# Editing a minibinder against a CBS domain-containing protein

The target was a CBS domain-containing protein.

Target sequence: MTTARDIMTPDVTCVGEKETLSAAAHRMADLGVGSLPICGDDDRLKGMITDRDIVVKALAQDRDPGQITAGELGQGKPVTIGADDDVAEILRTMSDHKVRRLPVIDGHRLVGIVAVADVARALPDRPVGDLIDAISEA

Starting binder sequence: SKSELKAEAKEFLEQLLIVMIIMNDSDEDSPEYKLLKRLKKGDISDILEFAREALQIMKENGFNNPKAIEDVKFIIKALQ

Co-folded model of the target and the binder:
């Protein structure tokens, strides 16, 4: 059974809850990513912020991204996946909440990020692969 | 066995279609969404047909995961 821990990206760069959307955007640009987890002073996951959030919820609303914090947009109610949850649960969660990326939680710790692309790369895996191999040997 | 392959292929194809739906932000009118609904309700005896349709949808959507394409092609070859 393939789990979130098996396919996730384990190095997680957060944006602080009190950092501005401008700071978040710079970090996204520096890292070459379109989203970042929002982490609080207590090192707990508070949400996710995306480049689309900044465009739609700040710029499109004539709000200054230098005056808005990531915590204000992140809402503090993150959709997450457990590190030991399998691919079926990952896909169900992504579908139910209309998200393409999920923070991966082990206990109370943010341990990684799983994206739909990670799932796509893992799909050719066991058990279909095992059965294909068995049929080929017979 | 072929029966075991059909069962695993059904689950694999369901997950493959869900991945495509999420990646493309597909709506209920999309071929991948419609195929997923049919696959979930379908008999395992129809898996060959569903695999062929999934392969065509992968081509039309530009979904070019080589291992996934190879697995779908192998399922088709093994069941025809």
């Amino acid at each position: 059974m393939t789990t979130a821990r098996d396919i996730m990206t384990p190095d997680v760069t957060c944006v602080g809850e009190k950092e501005t959307l401008s700071a978040a955007a710079h970090r996204m640009a520096d890292l070459g990513v379109g989203s970042l987890p929002i982490c609080g002073d207590d090192d707990r996951l508070k949400g996710m912020i995306t480049d689309r959030d900044i465009v739609v919820k700040a710029l499109a609303q004539d709000r200054d991204p230098g005056q808005i914090t990531a915590g204000e947009l992140g809402q503090g109610k993150p959709v997450t996946i457990g590190a030991d949850d399998d691919v079926a649960e990952i896909l169900r969660t992504m579908s139910d909440h209309k998200v393409r990326r999920l923070p991966v939680i082990d206990g109370h710790r943010l341990v990684g990020i799983v994206a739909v692309a990670d799932v796509a790369r893992a799909l050719p895996d066991r058990p279909v692969g095992d059965l294909i191999d068995a049929i080929s040997e017979a | 066995s072929k029966s075991e392959l059909k069962a695993e292929a059904k689950e694999f194809l369901e997950q493959l279609l869900i991945v495509m739906i999420i990646m493309n932000d597909s709506d209920e009118d999309s071929p991948e969404y419609k195929l997923l609904k049919r696959l979930k309700k379908g008999d395992i005896s129809d898996i060959l047909e569903f695999a062929r349709e999934a392969l065509q949808i992968m081509k039309e959507n530009g979904f070019n995961n080589p291992k996934a394409i190879e697995d779908v092609k192998f399922i088709i070859k093994a069941l025809q």

All structures and outcomes described here were predicted by computation, and none was measured.

## 1. Tyr33Gly

The Tyr33Gly mutant was predicted to bind more tightly than the starting design and became the running best. Position 33, in binder helix 2, made no lasting contact with the target as either residue, so the contacts did not explain the gain.

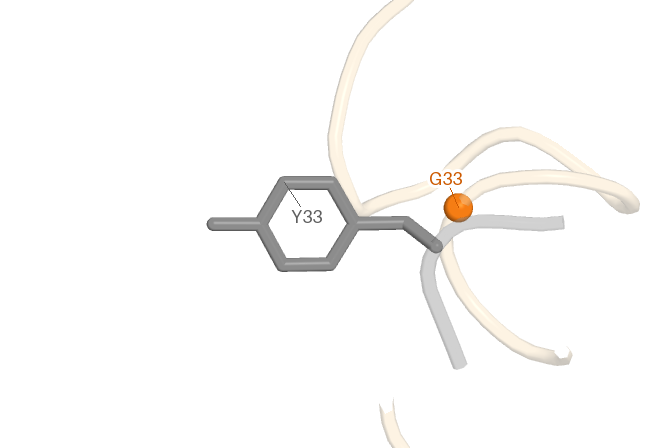
Tyr33Gly, with the old side chain in gray and the new in orange; target residues, blue in close-ups, are too distant to appear. Only one of the repeated predictions is pictured each time, with dashes for its possible hydrogen bonds; the text follows the consensus of the predictions, so the two can differ.

## 2. Ile18Met/Phe74Arg

The modelled interface after Ile18Met/Phe74Arg was far more stable, and both edits were carried forward. In binder helix 1, Met18 lay against target Leu91, as isoleucine had. In helix 4, Phe74 had only grazed target Ile132, whereas Arg74 packed against it and formed a salt bridge with Asp133. Arginine can serve both neighbors with its long aliphatic stem and charged tip. Binder Glu8 also gained a salt bridge to target Arg126. Neither edit was tested alone, so the credit could not be divided.

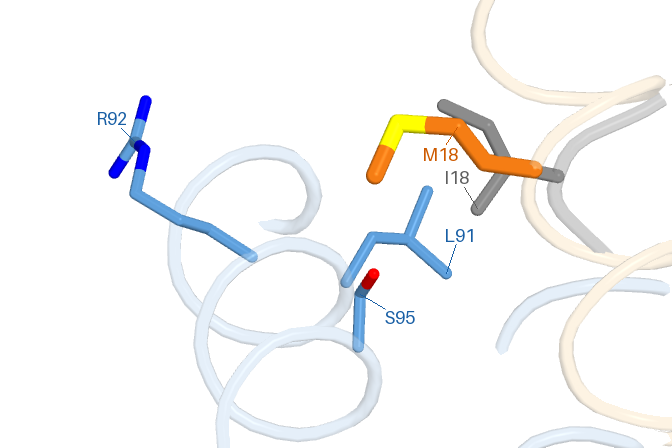
Ile18Met with target Leu91, Arg92 and Ser95.

## 3. Leu5Phe/Lys67Trp

Leu5Phe/Lys67Trp was predicted to weaken binding greatly and was discarded. Phe5, in binder helix 1, kept leucine's contacts with target Leu131, Ile132 and Ile135. In helix 4, Lys67 had hydrogen-bonded to the backbone of target Leu123, while Trp67 rested on Pro124 instead. The salt bridge from binder Glu8 also disappeared. The lost polar contacts may have mattered, but this mutant could not separate the two edits.

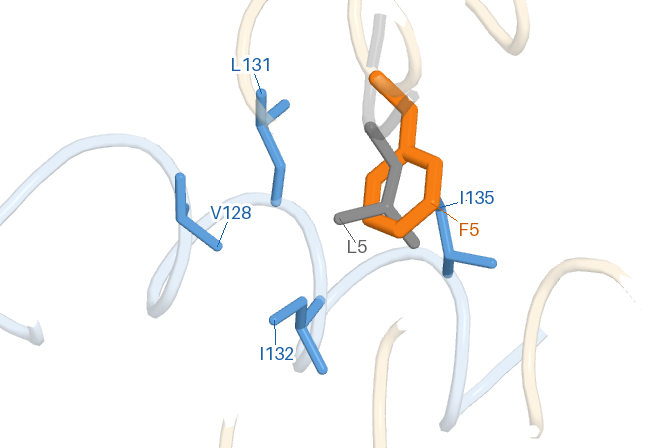
Leu5Phe with target Val128, Leu131, Ile132 and Ile135.

## 4. Leu5Ile

With Leu5Ile, the binder was expected to bind worse, and leucine stayed. Ile5 met the same hydrophobic target residues, but binder Lys2 lost contact with target Ile135 and binder Phe12 with target Pro124, while Leu16 and Val19 gained packing farther along the binder. Isoleucine branches next to the backbone and may have shifted how helix 1 sat.

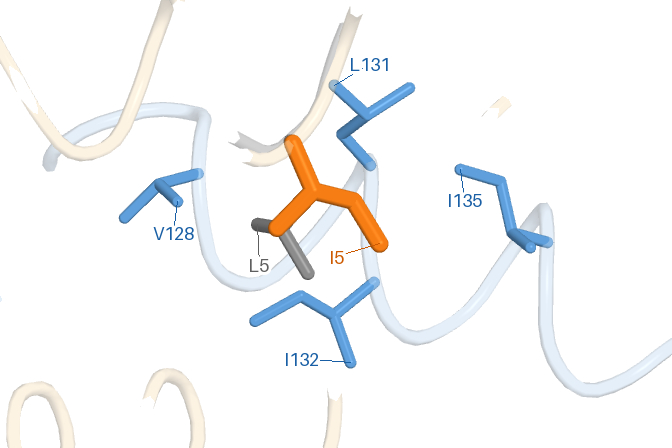
Leu5Ile beside target Val128, Leu131, Ile132 and Ile135.

## 5. Asn24Glu

The Asn24Glu mutant was predicted to bind less tightly than the running best and was dropped. Both side chains, in binder helix 1, only brushed target Arg100, and the added negative charge produced no salt bridge. Binder Glu8 lost some packing against target Arg126, but nothing at the edited site explained the result.

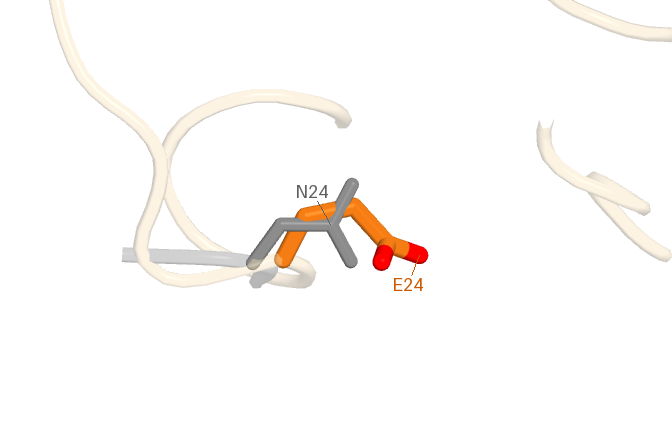
Asn24Glu, with no target residue near enough to draw.

## 6. Phe12Trp

After Phe12Trp, the modelled interface was much less stable, and the edit was rejected. Phe12, in binder helix 1, had lain against Leu123 and Pro124 in a target loop. Tryptophan hydrogen-bonded to the Leu123 backbone and reached Asp125 and Val128, but left Pro124, and binder Glu8 lost its salt bridge to target Arg126. The larger ring probably disturbed the fit against this loop.

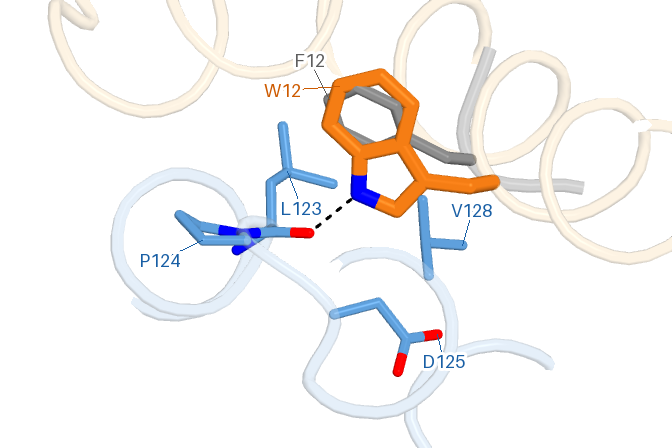
Phe12Trp with target Leu123, Pro124, Asp125 and Val128.

## 7. Phe12Tyr

Phe12Tyr was predicted to weaken binding, so phenylalanine remained. Tyr12 kept target Leu123 and Pro124 and added Val128, yet the Glu8 salt bridge was lost again. Binder Lys67 traded its hydrogen bond for a salt bridge with target Asp125, and binder Asp71 came close to that same negative charge. Together with tryptophan, this suggested little room for a larger, more polar ring.

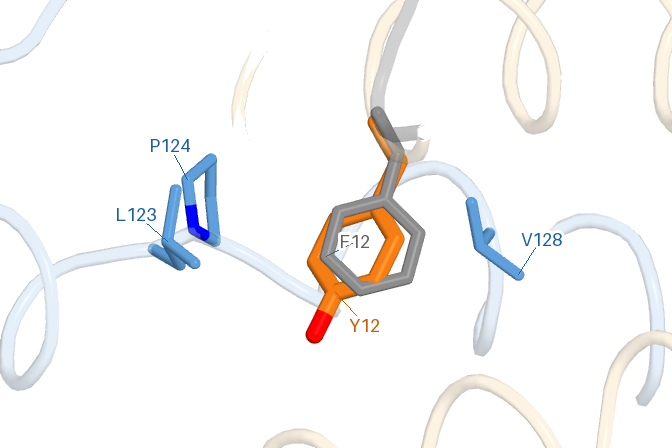
Phe12Tyr with target Leu123, Pro124 and Val128.

## 8. Glu4Met/Leu5Ala

With Glu4Met/Leu5Ala in helix 1, the binder was expected to bind worse, and neither edit was kept. Glu4 had leaned on target Leu131, whereas Met4 found no steady partner. Ala5 touched target Ala134 and Ile135 but no longer reached Leu131 or Ile132. Poorer coverage of this hydrophobic patch was a likely cause, though either edit could have been responsible.

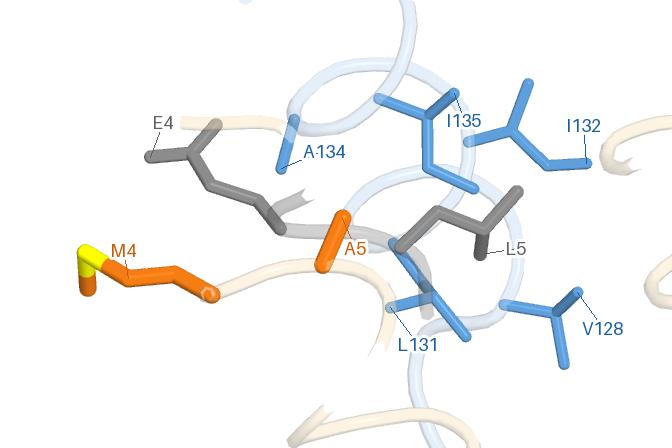
Glu4Met/Leu5Ala with target Val128, Leu131, Ile132, Ala134 and Ile135.

## 9. Met18His

The Met18His mutant was predicted to bind far less tightly and was set aside. Binder His18 still touched target Leu91 and added a hydrogen bond to Ser95, but the distant Glu8 salt bridge broke, and binder Met23 left target Ala117. A rigid, polar ring probably suited Leu91 less well than a flexible, nonpolar chain.

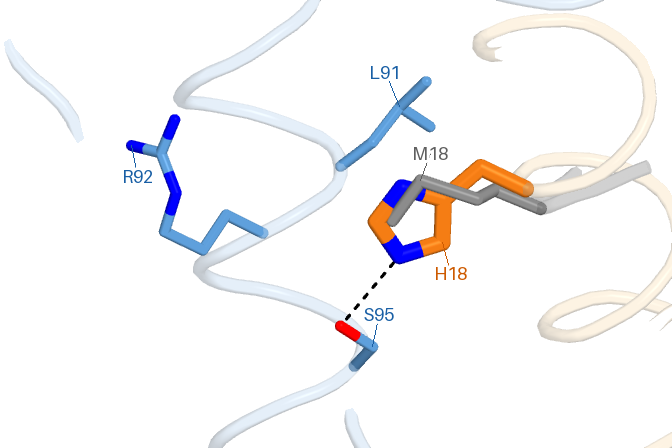
Met18His with target Leu91, Arg92 and Ser95.

## 10. Asn24Asp

The modelled interface after Asn24Asp was about as stable as before, and the running best stood. Like asparagine, binder Asp24 made only glancing contact with target Arg100. Neither acidic residue had formed a salt bridge here, and the difference between them suggested that charge alone had not caused glutamate's penalty.

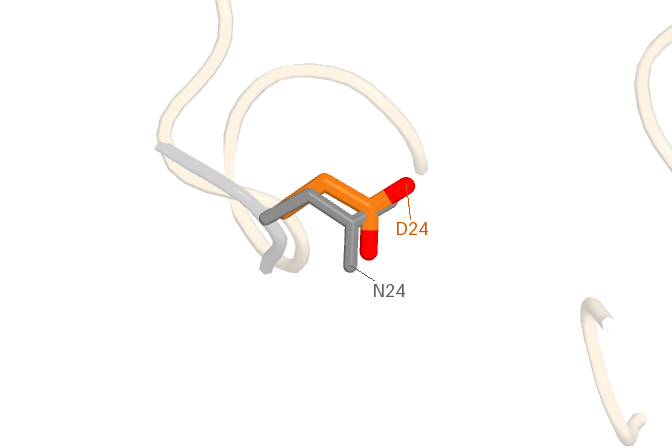
Asn24Asp, with no target residue within drawing distance.

## 11. Asn65Tyr

Asn65Tyr was predicted to strengthen binding and gave a new running best. Asn65, in a binder loop, had hydrogen-bonded to the backbone of target Ala120. Tyrosine gave up that bond and packed against Ala120 and Arg121. Binder Phe63, Leu16 and Val19 also gained contacts, with target Ala120, Leu123 and Val119 respectively. A broad ring can cover both an alanine and an arginine's stem, which probably outweighed the lost bond.

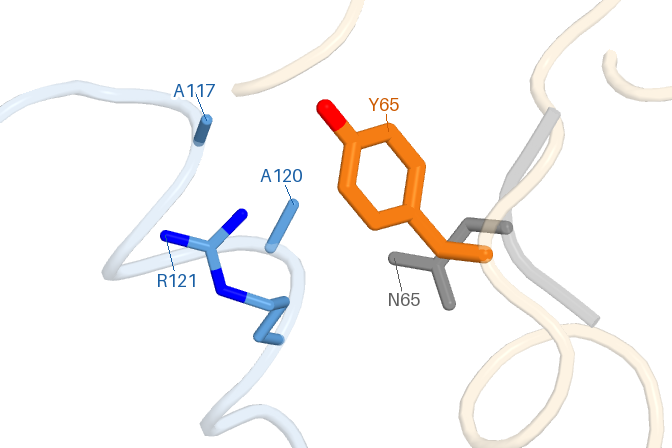
Asn65Tyr with target Ala117, Ala120 and Arg121.

## 12. Tyr65His

With Tyr65His, the binder was expected to bind worse, so tyrosine was retained. His65 kept target Ala120 but lost Arg121, and binder Phe63 came away from Ala120. The smaller, more polar ring apparently could not span the same surface.

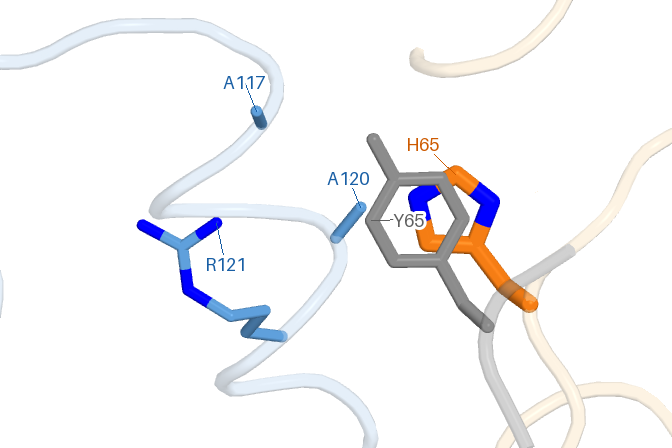
Tyr65His with target Ala117, Ala120 and Arg121.

## 13. Phe63His

The Phe63His mutant was predicted to bind less tightly and was not kept. Phe63, in the binder loop, had rested on target Ala120, whereas histidine made no persistent contact. Binder Tyr65 also lost target Arg121, suggesting that the two aromatic residues supported each other's placement.

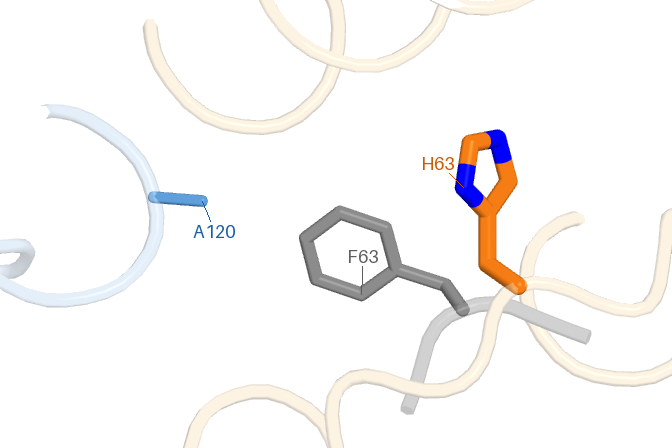
Phe63His with target Ala120.

## 14. Met23Gln

After Met23Gln, the modelled interface was roughly as stable, and methionine stayed. Gln23, in binder helix 1, preserved the backbone hydrogen bond to target Arg100 and the packing against Val116, but lost Ala117. Binder Phe63 also slipped off target Ala120 without evident cost. A backbone bond needs no particular side chain, which may explain the tolerance.

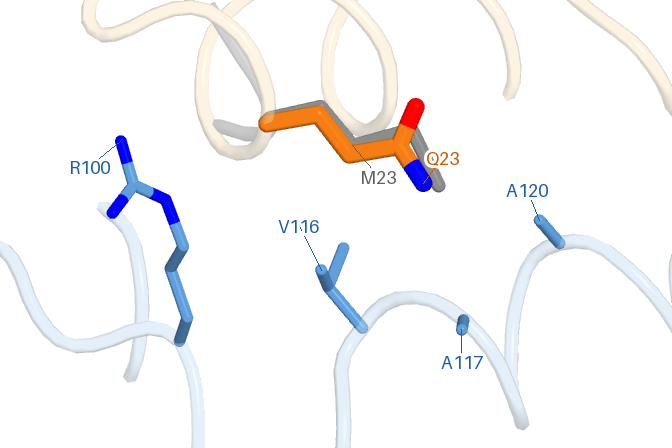
Met23Gln with target Arg100, Val116, Ala117 and Ala120.

## 15. Phe63Val

Phe63Val was predicted to weaken binding and was rejected. Val63 did not reach target Ala120, binder Tyr65 again lost target Arg121, and binder Asp71 left target Pro124. Since nonpolar valine and aromatic histidine had both fallen short, the position seemed to need a large hydrophobic ring, perhaps chiefly to support Tyr65.

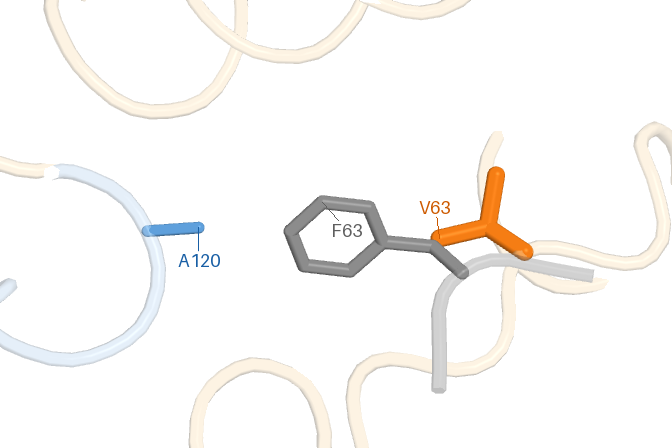
Phe63Val with target Ala120.

## 16. Leu5Phe/Ala7Lys

With Leu5Phe/Ala7Lys, the binder was expected to bind about equally well, and the running best was unchanged. Phe5 again covered target Leu131, Ile132 and Ile135, while position 7 in binder helix 1 had no steady target contact before or after. Nearby, binder Ser1 gained a backbone hydrogen bond to target Ala134, but binder Lys2 and Glu4 lost their packing. Phenylalanine thus appeared tolerable, pointing to Lys67Trp as the likelier cause of the loss in mutant 3, although neither was tested alone.

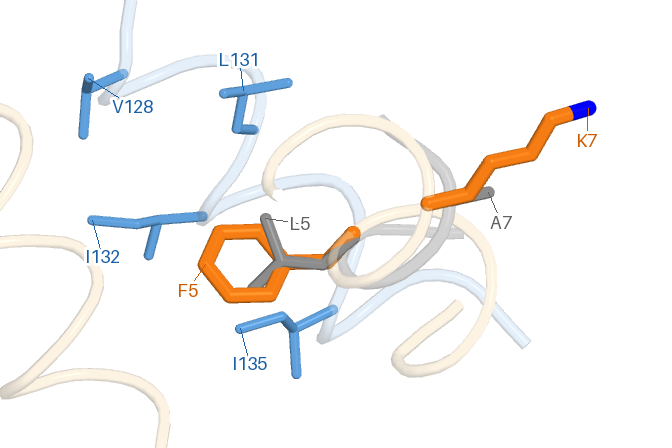
Leu5Phe/Ala7Lys with target Val128, Leu131, Ile132 and Ile135.

## The final design

The best design overall was mutant 11, carrying Ile18Met/Tyr33Gly/Asn65Tyr/Phe74Arg. It was predicted to bind far better than the starting design, with a confidently modelled interface.

Final binder sequence: SKSELKAEAKEFLEQLLMVMIIMNDSDEDSPEGKLLKRLKKGDISDILEFAREALQIMKENGFNYPKAIEDVKRIIKALQ

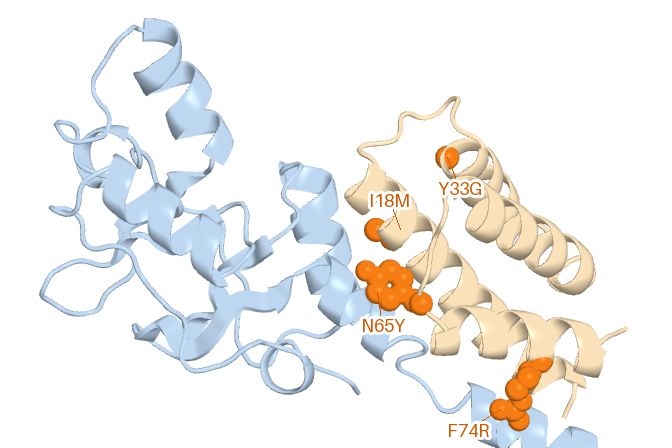
The final complex, with the target in pale blue, the binder in pale orange and the changed side chains as orange spheres.

## What the predictions favored

The predictions favored a binder whose helix 1 laid nonpolar side chains along the target. Leucine, or possibly phenylalanine, at position 5 covered target Leu131, Ile132 and Ile135. Phe12 fitted target Leu123 and Pro124, and Met18 met Leu91, as did the unedited Val19 and Ile22. In the binder loop, the large rings of Phe63 and Tyr65 were preferred against target Ala120 and, for tyrosine, Arg121.

Polar contacts accompanied this packing: binder Glu8 with target Arg126, binder Arg74 with target Asp133, and binder Lys67 with the backbone of target Leu123. None was tested in isolation, but every mutant that lost the Glu8 salt bridge was predicted to bind worse. Position 23 bonded to target Arg100 through its backbone and accepted methionine or glutamine, while glycine was preferred to tyrosine at position 33 for reasons the contacts did not reveal.

The predictions disfavored isoleucine at binder position 5, larger rings at 12, glutamate at 24, valine at 63, and histidine at 18, 63 or 65, along with the pairs Leu5Phe/Lys67Trp and Glu4Met/Leu5Ala. A new hydrogen bond, as made by Trp12 or His18, was not enough when the existing fit was disturbed.